A minibinder against Pseudomonas valyl-tRNA synthetase

The binder covers a mostly helical surface on a sequence from Pseudomonas valyl-tRNA synthetase, where a patch rich in methionine is bordered by polar and charged side chains. All structures and binding effects described here are predicted by computation, and none has been measured.

The target sequence is: MRNVKITLIALALASGTTVAQGKALREGDRYMCSWGAGTAARAQELKLAGVSLYAARQKIQRYKFDKSWMRMMAMGITEQTYDSPSRLKPTAVRASFYEECVRYKLARK

The starting binder, 68 residues long, is: DPEEDRAIDAYVEGMRLVRKAERGEPDLEKLKKALAELKRILEEVKDGPEAEVIREAIDLLEEVIKKL

Here is the predicted structure of the unmutated complex.
């Protein structure tokens, strides 16, 4: 198993939607994508360090979440990251997650 | 909060099943159950901040099921 793209956001971004839009991304969606990208990078760091999924969920759950949806997404992102066979660097995961998230939000809104 | 935990667990399971289906291993029975559970939870949270996240998961589940 090689060169498997990270399945990034918990949503349909894994579908590879390429609909580029000229319209602006909503500020709330930009924040969610940026926050999600950071969470994905952190989960990837833990995965590469050999931390179990269970322990990674516990560590990430201790973050202070301003909103309840953040905790929900954080757990989904952590599971998605561990379910992926990817060994990409966390910085690559952050970038890929953000790009896919933005693409998804633009395509569906 | 037990209700919030239930919503998180249902969301995580739904997304796991979507990923499994995208890998070519769909479980139609479980996908339908996950969809029904998330729709029930959406009714409970209505306009709560989780609603958008849950709605997106529902959309994904529906898309995957439709292709089967």
């Amino acid at each position: 198993m090689r060169n498997v793209k990270i399945t990034l956001i918990a949503l349909a971004l894994a579908s590879g939607t390429t609909v580029a839009q000229g319209k602006a991304l909503r500020e709330g969606d930009r924040y969610m994508c940026s926050w999600g990208a950071g969470t994905a990078a952190r989960a990837q760091e833990l995965k590469l360090a050999g931390v179990s999924l269970y322990a990674a969920r516990q560590k990430i759950q201790r973050y202070k979440f301003d909103k309840s949806w953040m905790r929900m997404m954080a757990m989904g992102i952590t599971e998605q990251t561990y379910d992926s066979p990817s060994r990409l660097k966390p910085t690559a995961v952050r970038a890929s997650f953000y790009e896919e998230c933005v693409r998804y939000k633009l395509a569906r809104k | 909060d037990p209700e919030e935990d239930r919503a998180i667990d249902a969301y995580v399971e739904g997304m796991r099943l979507v990923r499994k289906a995208e890998r070519g291993e769909p479980d139609l029975e479980k996908l339908k159950k996950a969809l029904a559970e998330l729709k029930r939870i959406l009714e409970e949270v209505k306009d709560g901040p989780e609603a958008e996240v849950i709605r997106e998961a529902i959309d994904l589940l529906e898309e995957v099921i439709k292709k089967l």

The binder meets the target with its first and third helices. Each variant carries one replacement and is compared with the parent, meaning the best design up to that point.

Were the binder to carry V12H, how would it fare against the parent? It is predicted to do far worse. V12, on the first helix, rests against the target's M75 and E79, and with histidine there the binder finds no reliable placement. A larger, more polar ring may fit poorly where the compact valine sits.

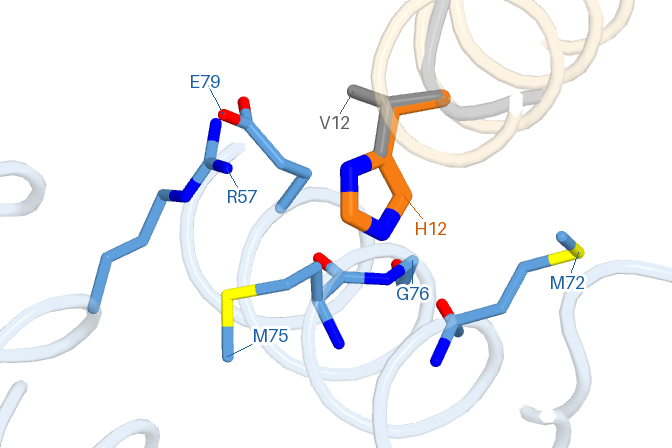
V12H laid onto the parent's pose near target R57, M72, M75, G76 and E79, with the old side chain gray, the new one orange and the target's residues blue. In every panel, a dashed line is a polar contact in that particular model; the discussion ignores those that don't recur across predictions.

Which direction does predicted binding move with A57W? Sharply downward. A57, on the third helix, makes no lasting contact with the target, yet the tryptophan variant cannot be docked with confidence. There may be no room for so large a ring, since a residue that touches nothing does not necessarily have space around it.

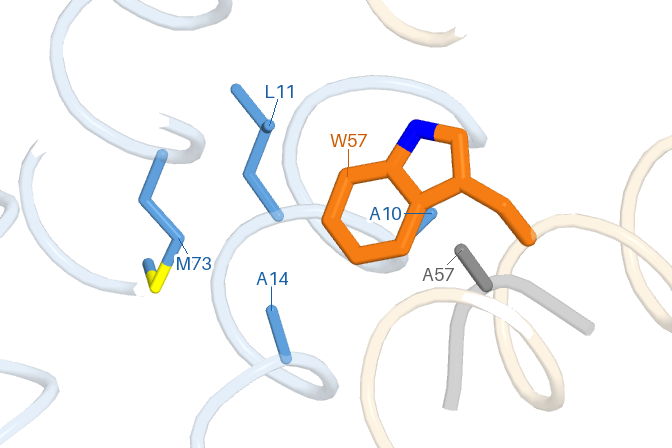
A57W with target A10, L11, A14 and M73.

Consider E4A. Does it raise, lower or preserve predicted binding? It lowers it. E4, near the start of the first helix, lies against target R71 and forms a salt bridge with it, whereas alanine only grazes that arginine. The binder's D5 pairs with R71 instead, but apparently does not make up the loss.

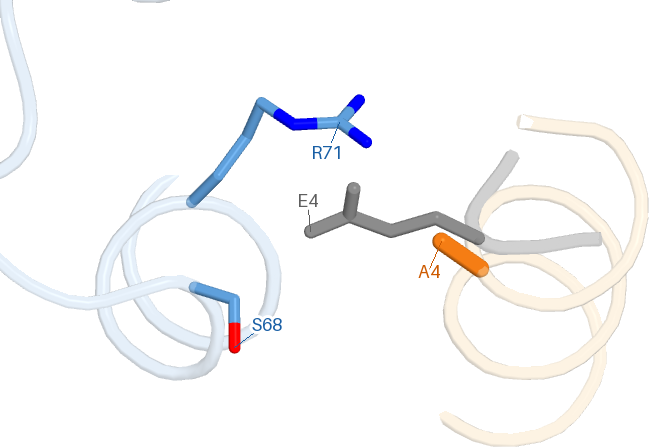
E4A with target S68 and R71.

Is the interaction likely to be reinforced by R19K? No, it is likely to be severely undermined. R19, on the first helix, touches target Q80 and forms a salt bridge with D83. Lysine keeps the positive charge, but the complex no longer has a dependable modelled arrangement. Charge alone seems insufficient here, and there are no new contacts to explain why.

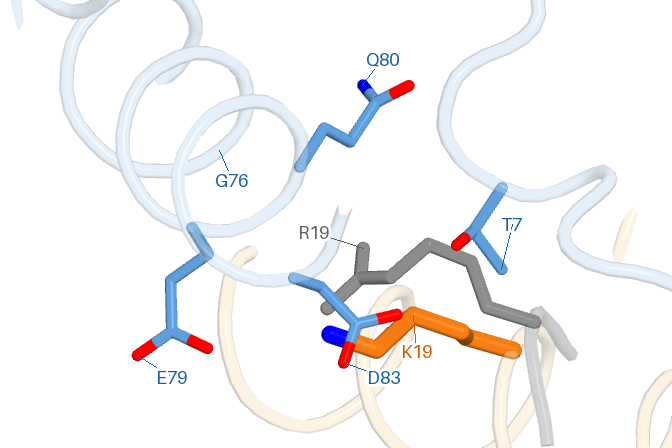
R19K with target T7, G76, E79, Q80 and D83.

What does Y11R do to the binder's predicted affinity? It lowers it greatly. Y11, on the first helix, sits against target M72, and the arginine variant yields no trustworthy binding position. Aromatic rings pair well with methionine, so a flexible, charged side chain is probably a poor substitute on this nonpolar patch.

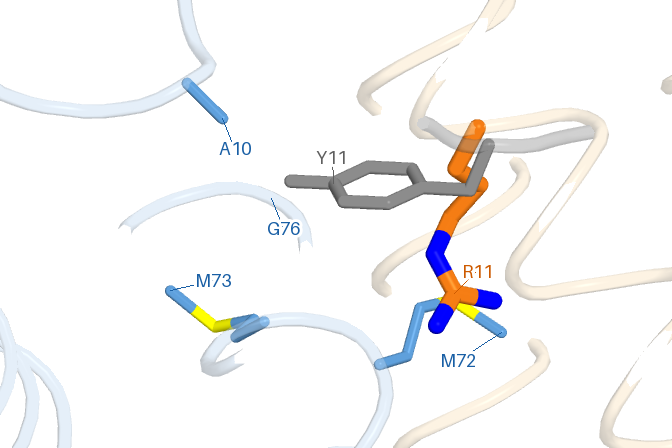
Y11R laid onto the parent's pose, with target A10, M72, M73 and G76.

How would a binder carrying V12M fare against the parent? Likely worse. Methionine retains valine's contacts with target M75 and E79 and also reaches G76, but the binder shifts. Binder R19 gains a salt bridge with E79 and P49 meets M32, while R55 comes near the like-charged R108. The E4 salt bridge with R71 is lost, as are the contacts of I8 with M75 and R19 with Q80. Together with the histidine result, this suggests that position 12 suits a small side chain.

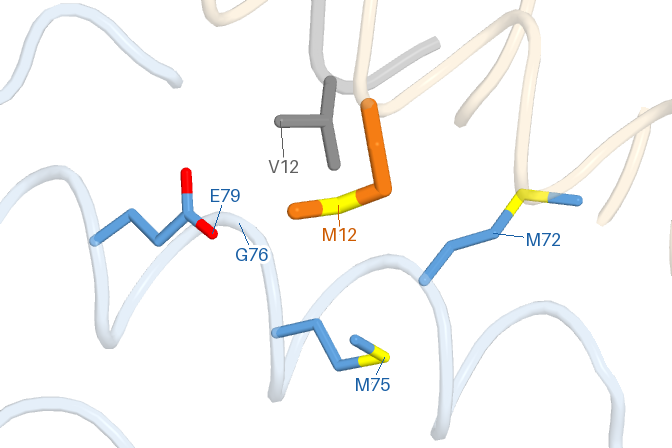
V12M with target M72, M75, G76 and E79.

Which way is binding expected to move with R23H? Steeply downward. R23, on the first helix, forms a salt bridge with target D83, and with histidine the binding mode becomes uncertain. Histidine is shorter and usually uncharged, so it probably cannot sustain that pairing.

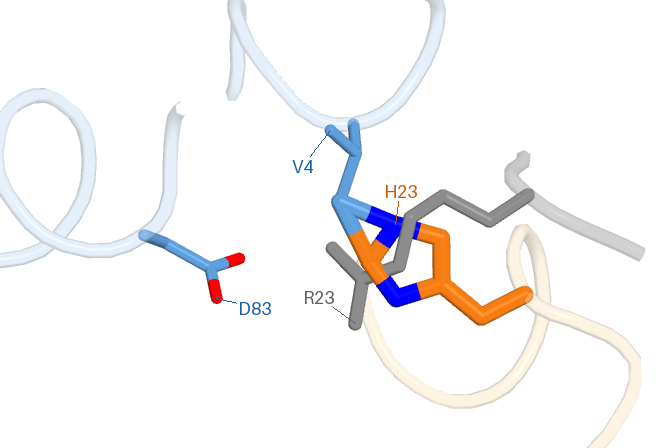
R23H with target V4 and D83.

Consider L60K. Is it predicted to raise, lower or preserve binding? It raises it substantially. L60, on the third helix, touches target A12, while lysine has no persistent partner on the target. Elsewhere, binder D59 gains a hydrogen bond to Y104, P49 meets M32 and D5 pairs with R71, although E56 loses its salt bridge with K105. The gain may be indirect: giving up a hydrophobic contact near the target's N-terminus could let the helix settle better on the main site. This variant becomes the parent.

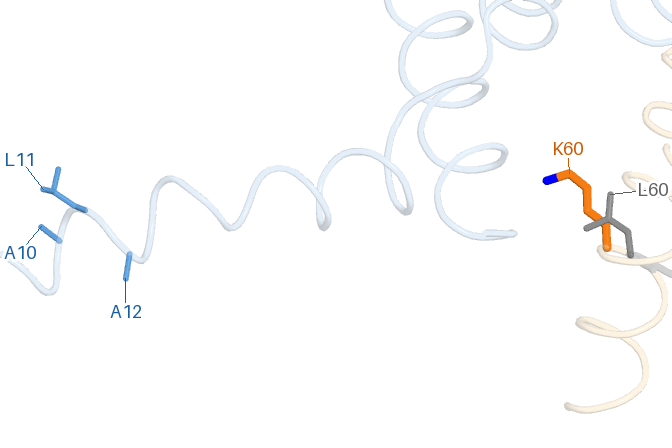
L60K with target A10, L11 and A12.

Is A7M likely to reinforce the interaction? Yes, it likely is reinforced. A7, on the first helix, hardly reaches target M72, and the longer methionine makes full contact, plausibly burying more of the nonpolar patch. Nearby, binder E4 gains a hydrogen bond to S68, and E50 trades its earlier bond to S68 for one to the W69 backbone while resting against S68. The pairing of D5 with R71 disappears. A7M is carried forward with L60K as the new parent.

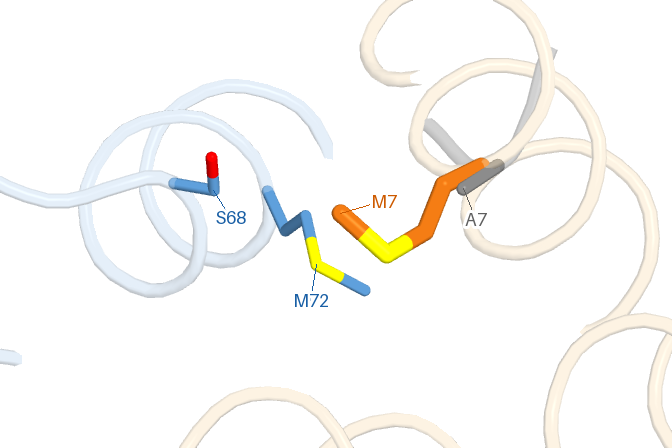
A7M with target S68 and M72.

What does E4Q do to predicted affinity? It reduces it sharply. In this parent, E4 both hydrogen-bonds to target S68 and forms the salt bridge with R71. Glutamine still touches S68 but makes neither bond. Binder E50 also exchanges its bond to the W69 backbone for one to S68, and D59 gains a salt bridge with R108. Since glutamine is almost the same shape as glutamate, the negative charge appears to be what matters.

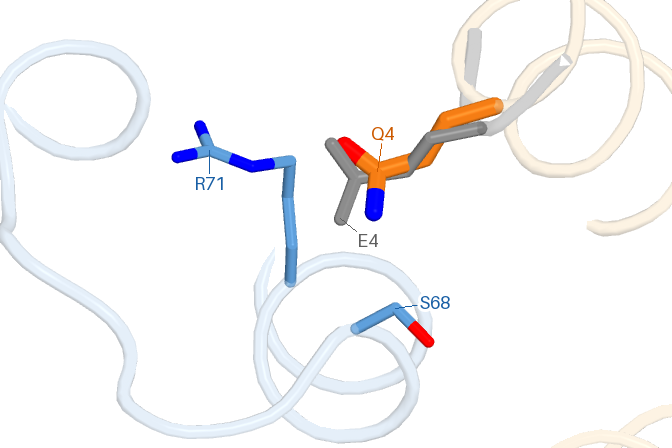
E4Q with target S68 and R71.

Were the binder to carry E50D, how would it compare with the parent? It would likely be on par. E50, on the third helix, lies against target S68 and W69 and hydrogen-bonds to their backbone. The shorter aspartate still bonds to S68 and the W69 backbone, and it touches M72. Binder E4 loses its bond to S68, V53 takes over from P49 against M32, and R19 rests against D83. Either acid seems able to serve this site, and the parent keeps E50.

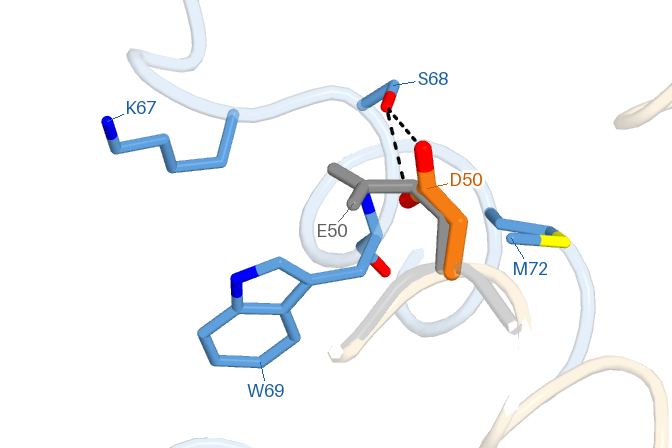
E50D with target K67, S68, W69 and M72.

Which direction does computed binding move with E56Q? It stays essentially flat. E56, on the third helix, leans on target Y104 and has no salt bridge in this parent. Glutamine leans on the same ring, while binder D59 gains a salt bridge with R108. The contact with Y104 apparently needs no negative charge. The replacement is not kept.

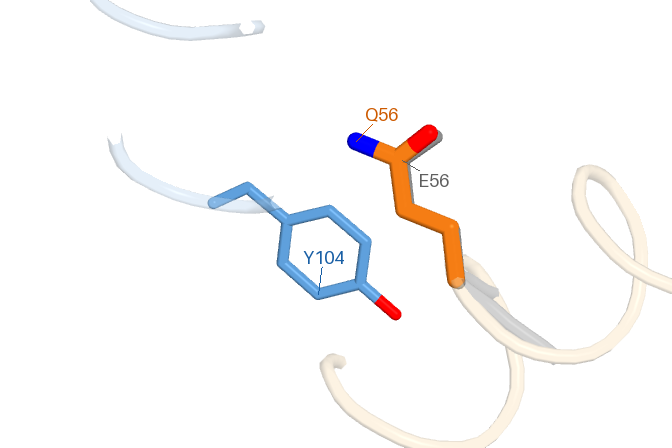
E56Q with target Y104.

Consider E4Y. Does it raise, lower or preserve modelled binding? It lowers it markedly. Tyrosine touches target S68 and R71 and hydrogen-bonds to the S68 backbone, but cannot form glutamate's salt bridge. Binder P49 also loses M32, and E50 switches its bond from the W69 backbone to S68. Bulk and a hydrogen bond seem unable to stand in for the charge.

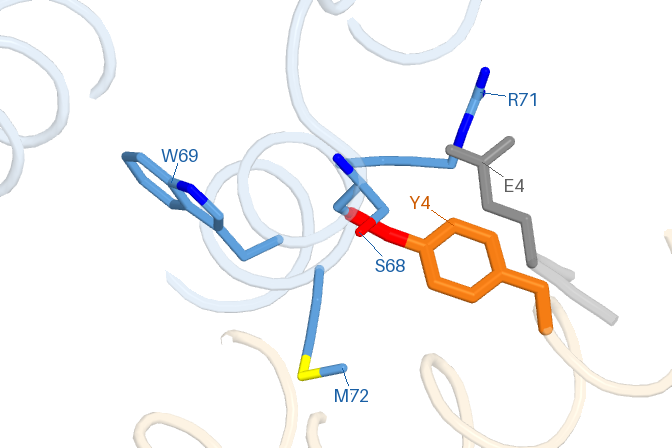
E4Y with target S68, W69, R71 and M72.

Is the interaction likely to be reinforced by E63D? No, it is likely left as it is. Neither acid at this third-helix position holds a consistent contact with the target, so shortening the side chain probably disturbs little. The parent stays the same.

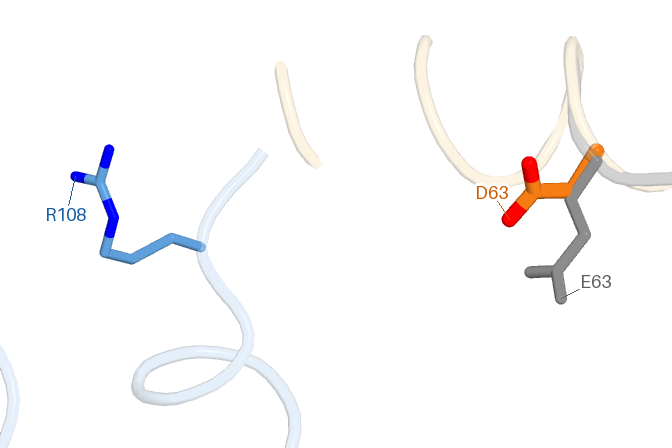
E63D with target R108.

What does R19Q do to the expected affinity? It lowers it. Glutamine stays against target Q80 and hydrogen-bonds to its backbone, but arginine's salt bridge with D83 is gone. Binder M15 gains contact and a backbone hydrogen bond with Q80, and V53 replaces P49 against M32. These additions apparently do not compensate for losing the contact with D83.

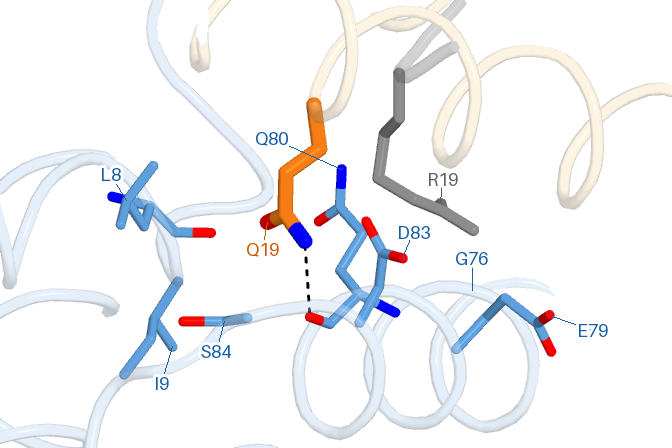
R19Q with target L8, I9, G76, E79, Q80, D83 and S84.

How would a binder with R19M fare relative to the parent? Likely about as well. Methionine also gives up the salt bridge, but it lies along target I9, E79, Q80 and D83, while binder R55 comes near the like-charged R108. Broad packing seems able to replace the ion pair, so a positive charge is not essential at position 19. With no predicted gain, the parent retains arginine.

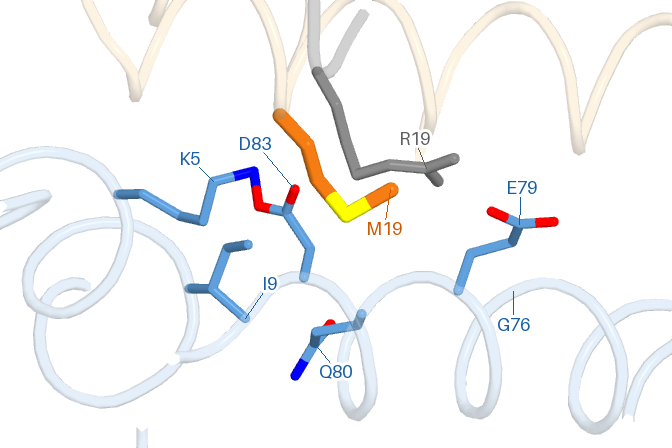
R19M with target K5, I9, G76, E79, Q80 and D83.

Which way does predicted binding move with E56R? Neither way to any real extent. Arginine rests on target Y104 just as glutamate does. Negative, neutral and positive side chains all perform alike here, which suggests that the ring is met mainly by the carbon chain they share. The parent is unchanged.

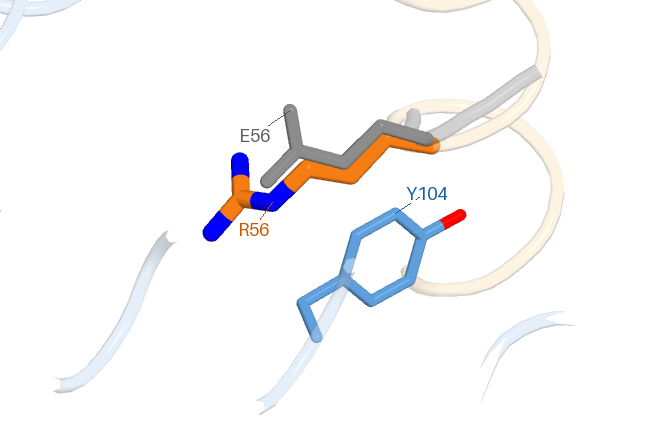
E56R with target Y104.

Consider D59K. Is it expected to raise, lower or preserve binding? It lowers it by a wide margin. D59, on the third helix, touches target Y104 and hydrogen-bonds to it, whereas lysine finds no stable contact. Binder E56 picks up a salt bridge with R108, and P49 loses M32. The missing hydrogen bond is a likely cause, and a positive charge may also be unwelcome near R108.

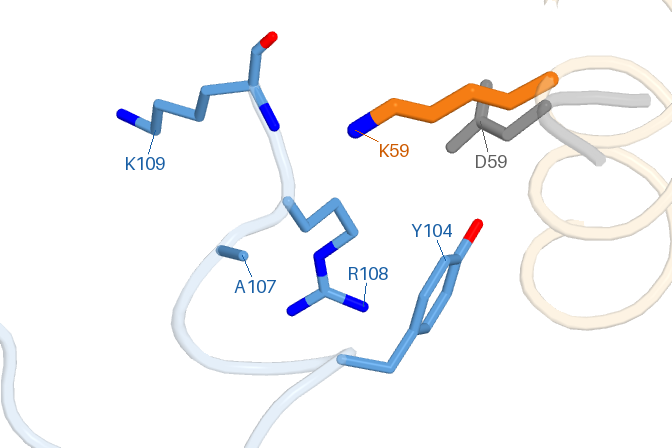
D59K with target Y104, A107, R108 and K109.

Is the interaction likely to be reinforced by E4A, now in the parent carrying A7M and L60K? No, it is likely undermined. Alanine only brushes target S68, losing both the hydrogen bond to it and the salt bridge with R71. Every replacement tried here removes that salt bridge and is predicted to weaken binding, though the contacts do not explain why glutamine and tyrosine cost more than alanine.

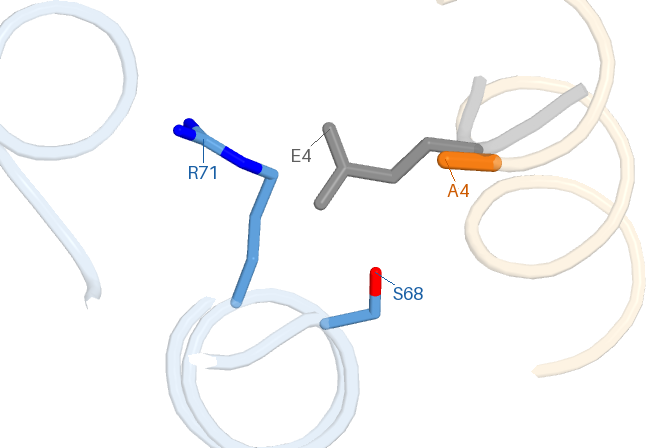
E4A with target S68 and R71.

The best design overall carries A7M and L60K. It is predicted to bind far better than the starting binder, with a confidently modelled interface.

Its sequence is: DPEEDRMIDAYVEGMRLVRKAERGEPDLEKLKKALAELKRILEEVKDGPEAEVIREAIDKLEEVIKKL

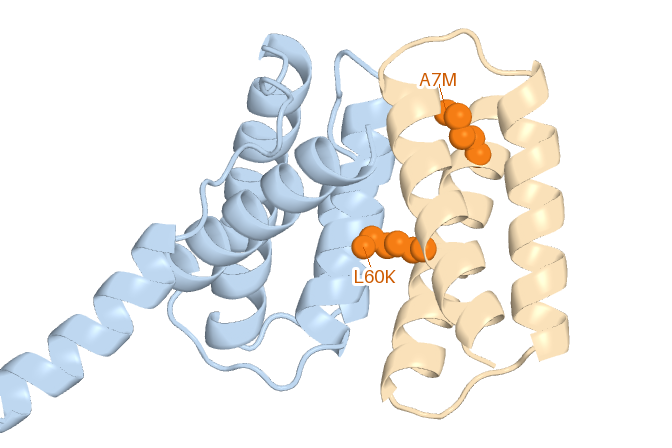
The whole final complex, with the target pale blue, the binder pale orange and the side chains that differ from the start as orange spheres.

The predictions favor a binder that covers target M72 and its neighbors with nonpolar side chains. Binder M7, I8, Y11, V53 and I54 all meet M72, with V12 against M75 and P49 against M32 and W69. Methionine is preferred to alanine at position 7, tyrosine to arginine at 11, and small residues to bulkier ones at 12 and 57. Positions 8, 49, 53 and 54 are untested, as is E52, which pairs with target R26.

Around this center, the predictions favor glutamate at binder position 4 for target R71 and S68, arginine at 23 for D83, and aspartate at 59 for Y104. Position 19 accepts arginine or methionine, and position 60 does much better with lysine than with leucine. Either acid serves at 50 and 63, and position 56 tolerates all the charges tried. The changes to avoid, by these predictions, are removing the acid at 4, adding bulk at 12 or 57, and placing arginine at 11, lysine or glutamine at 19, histidine at 23 or lysine at 59.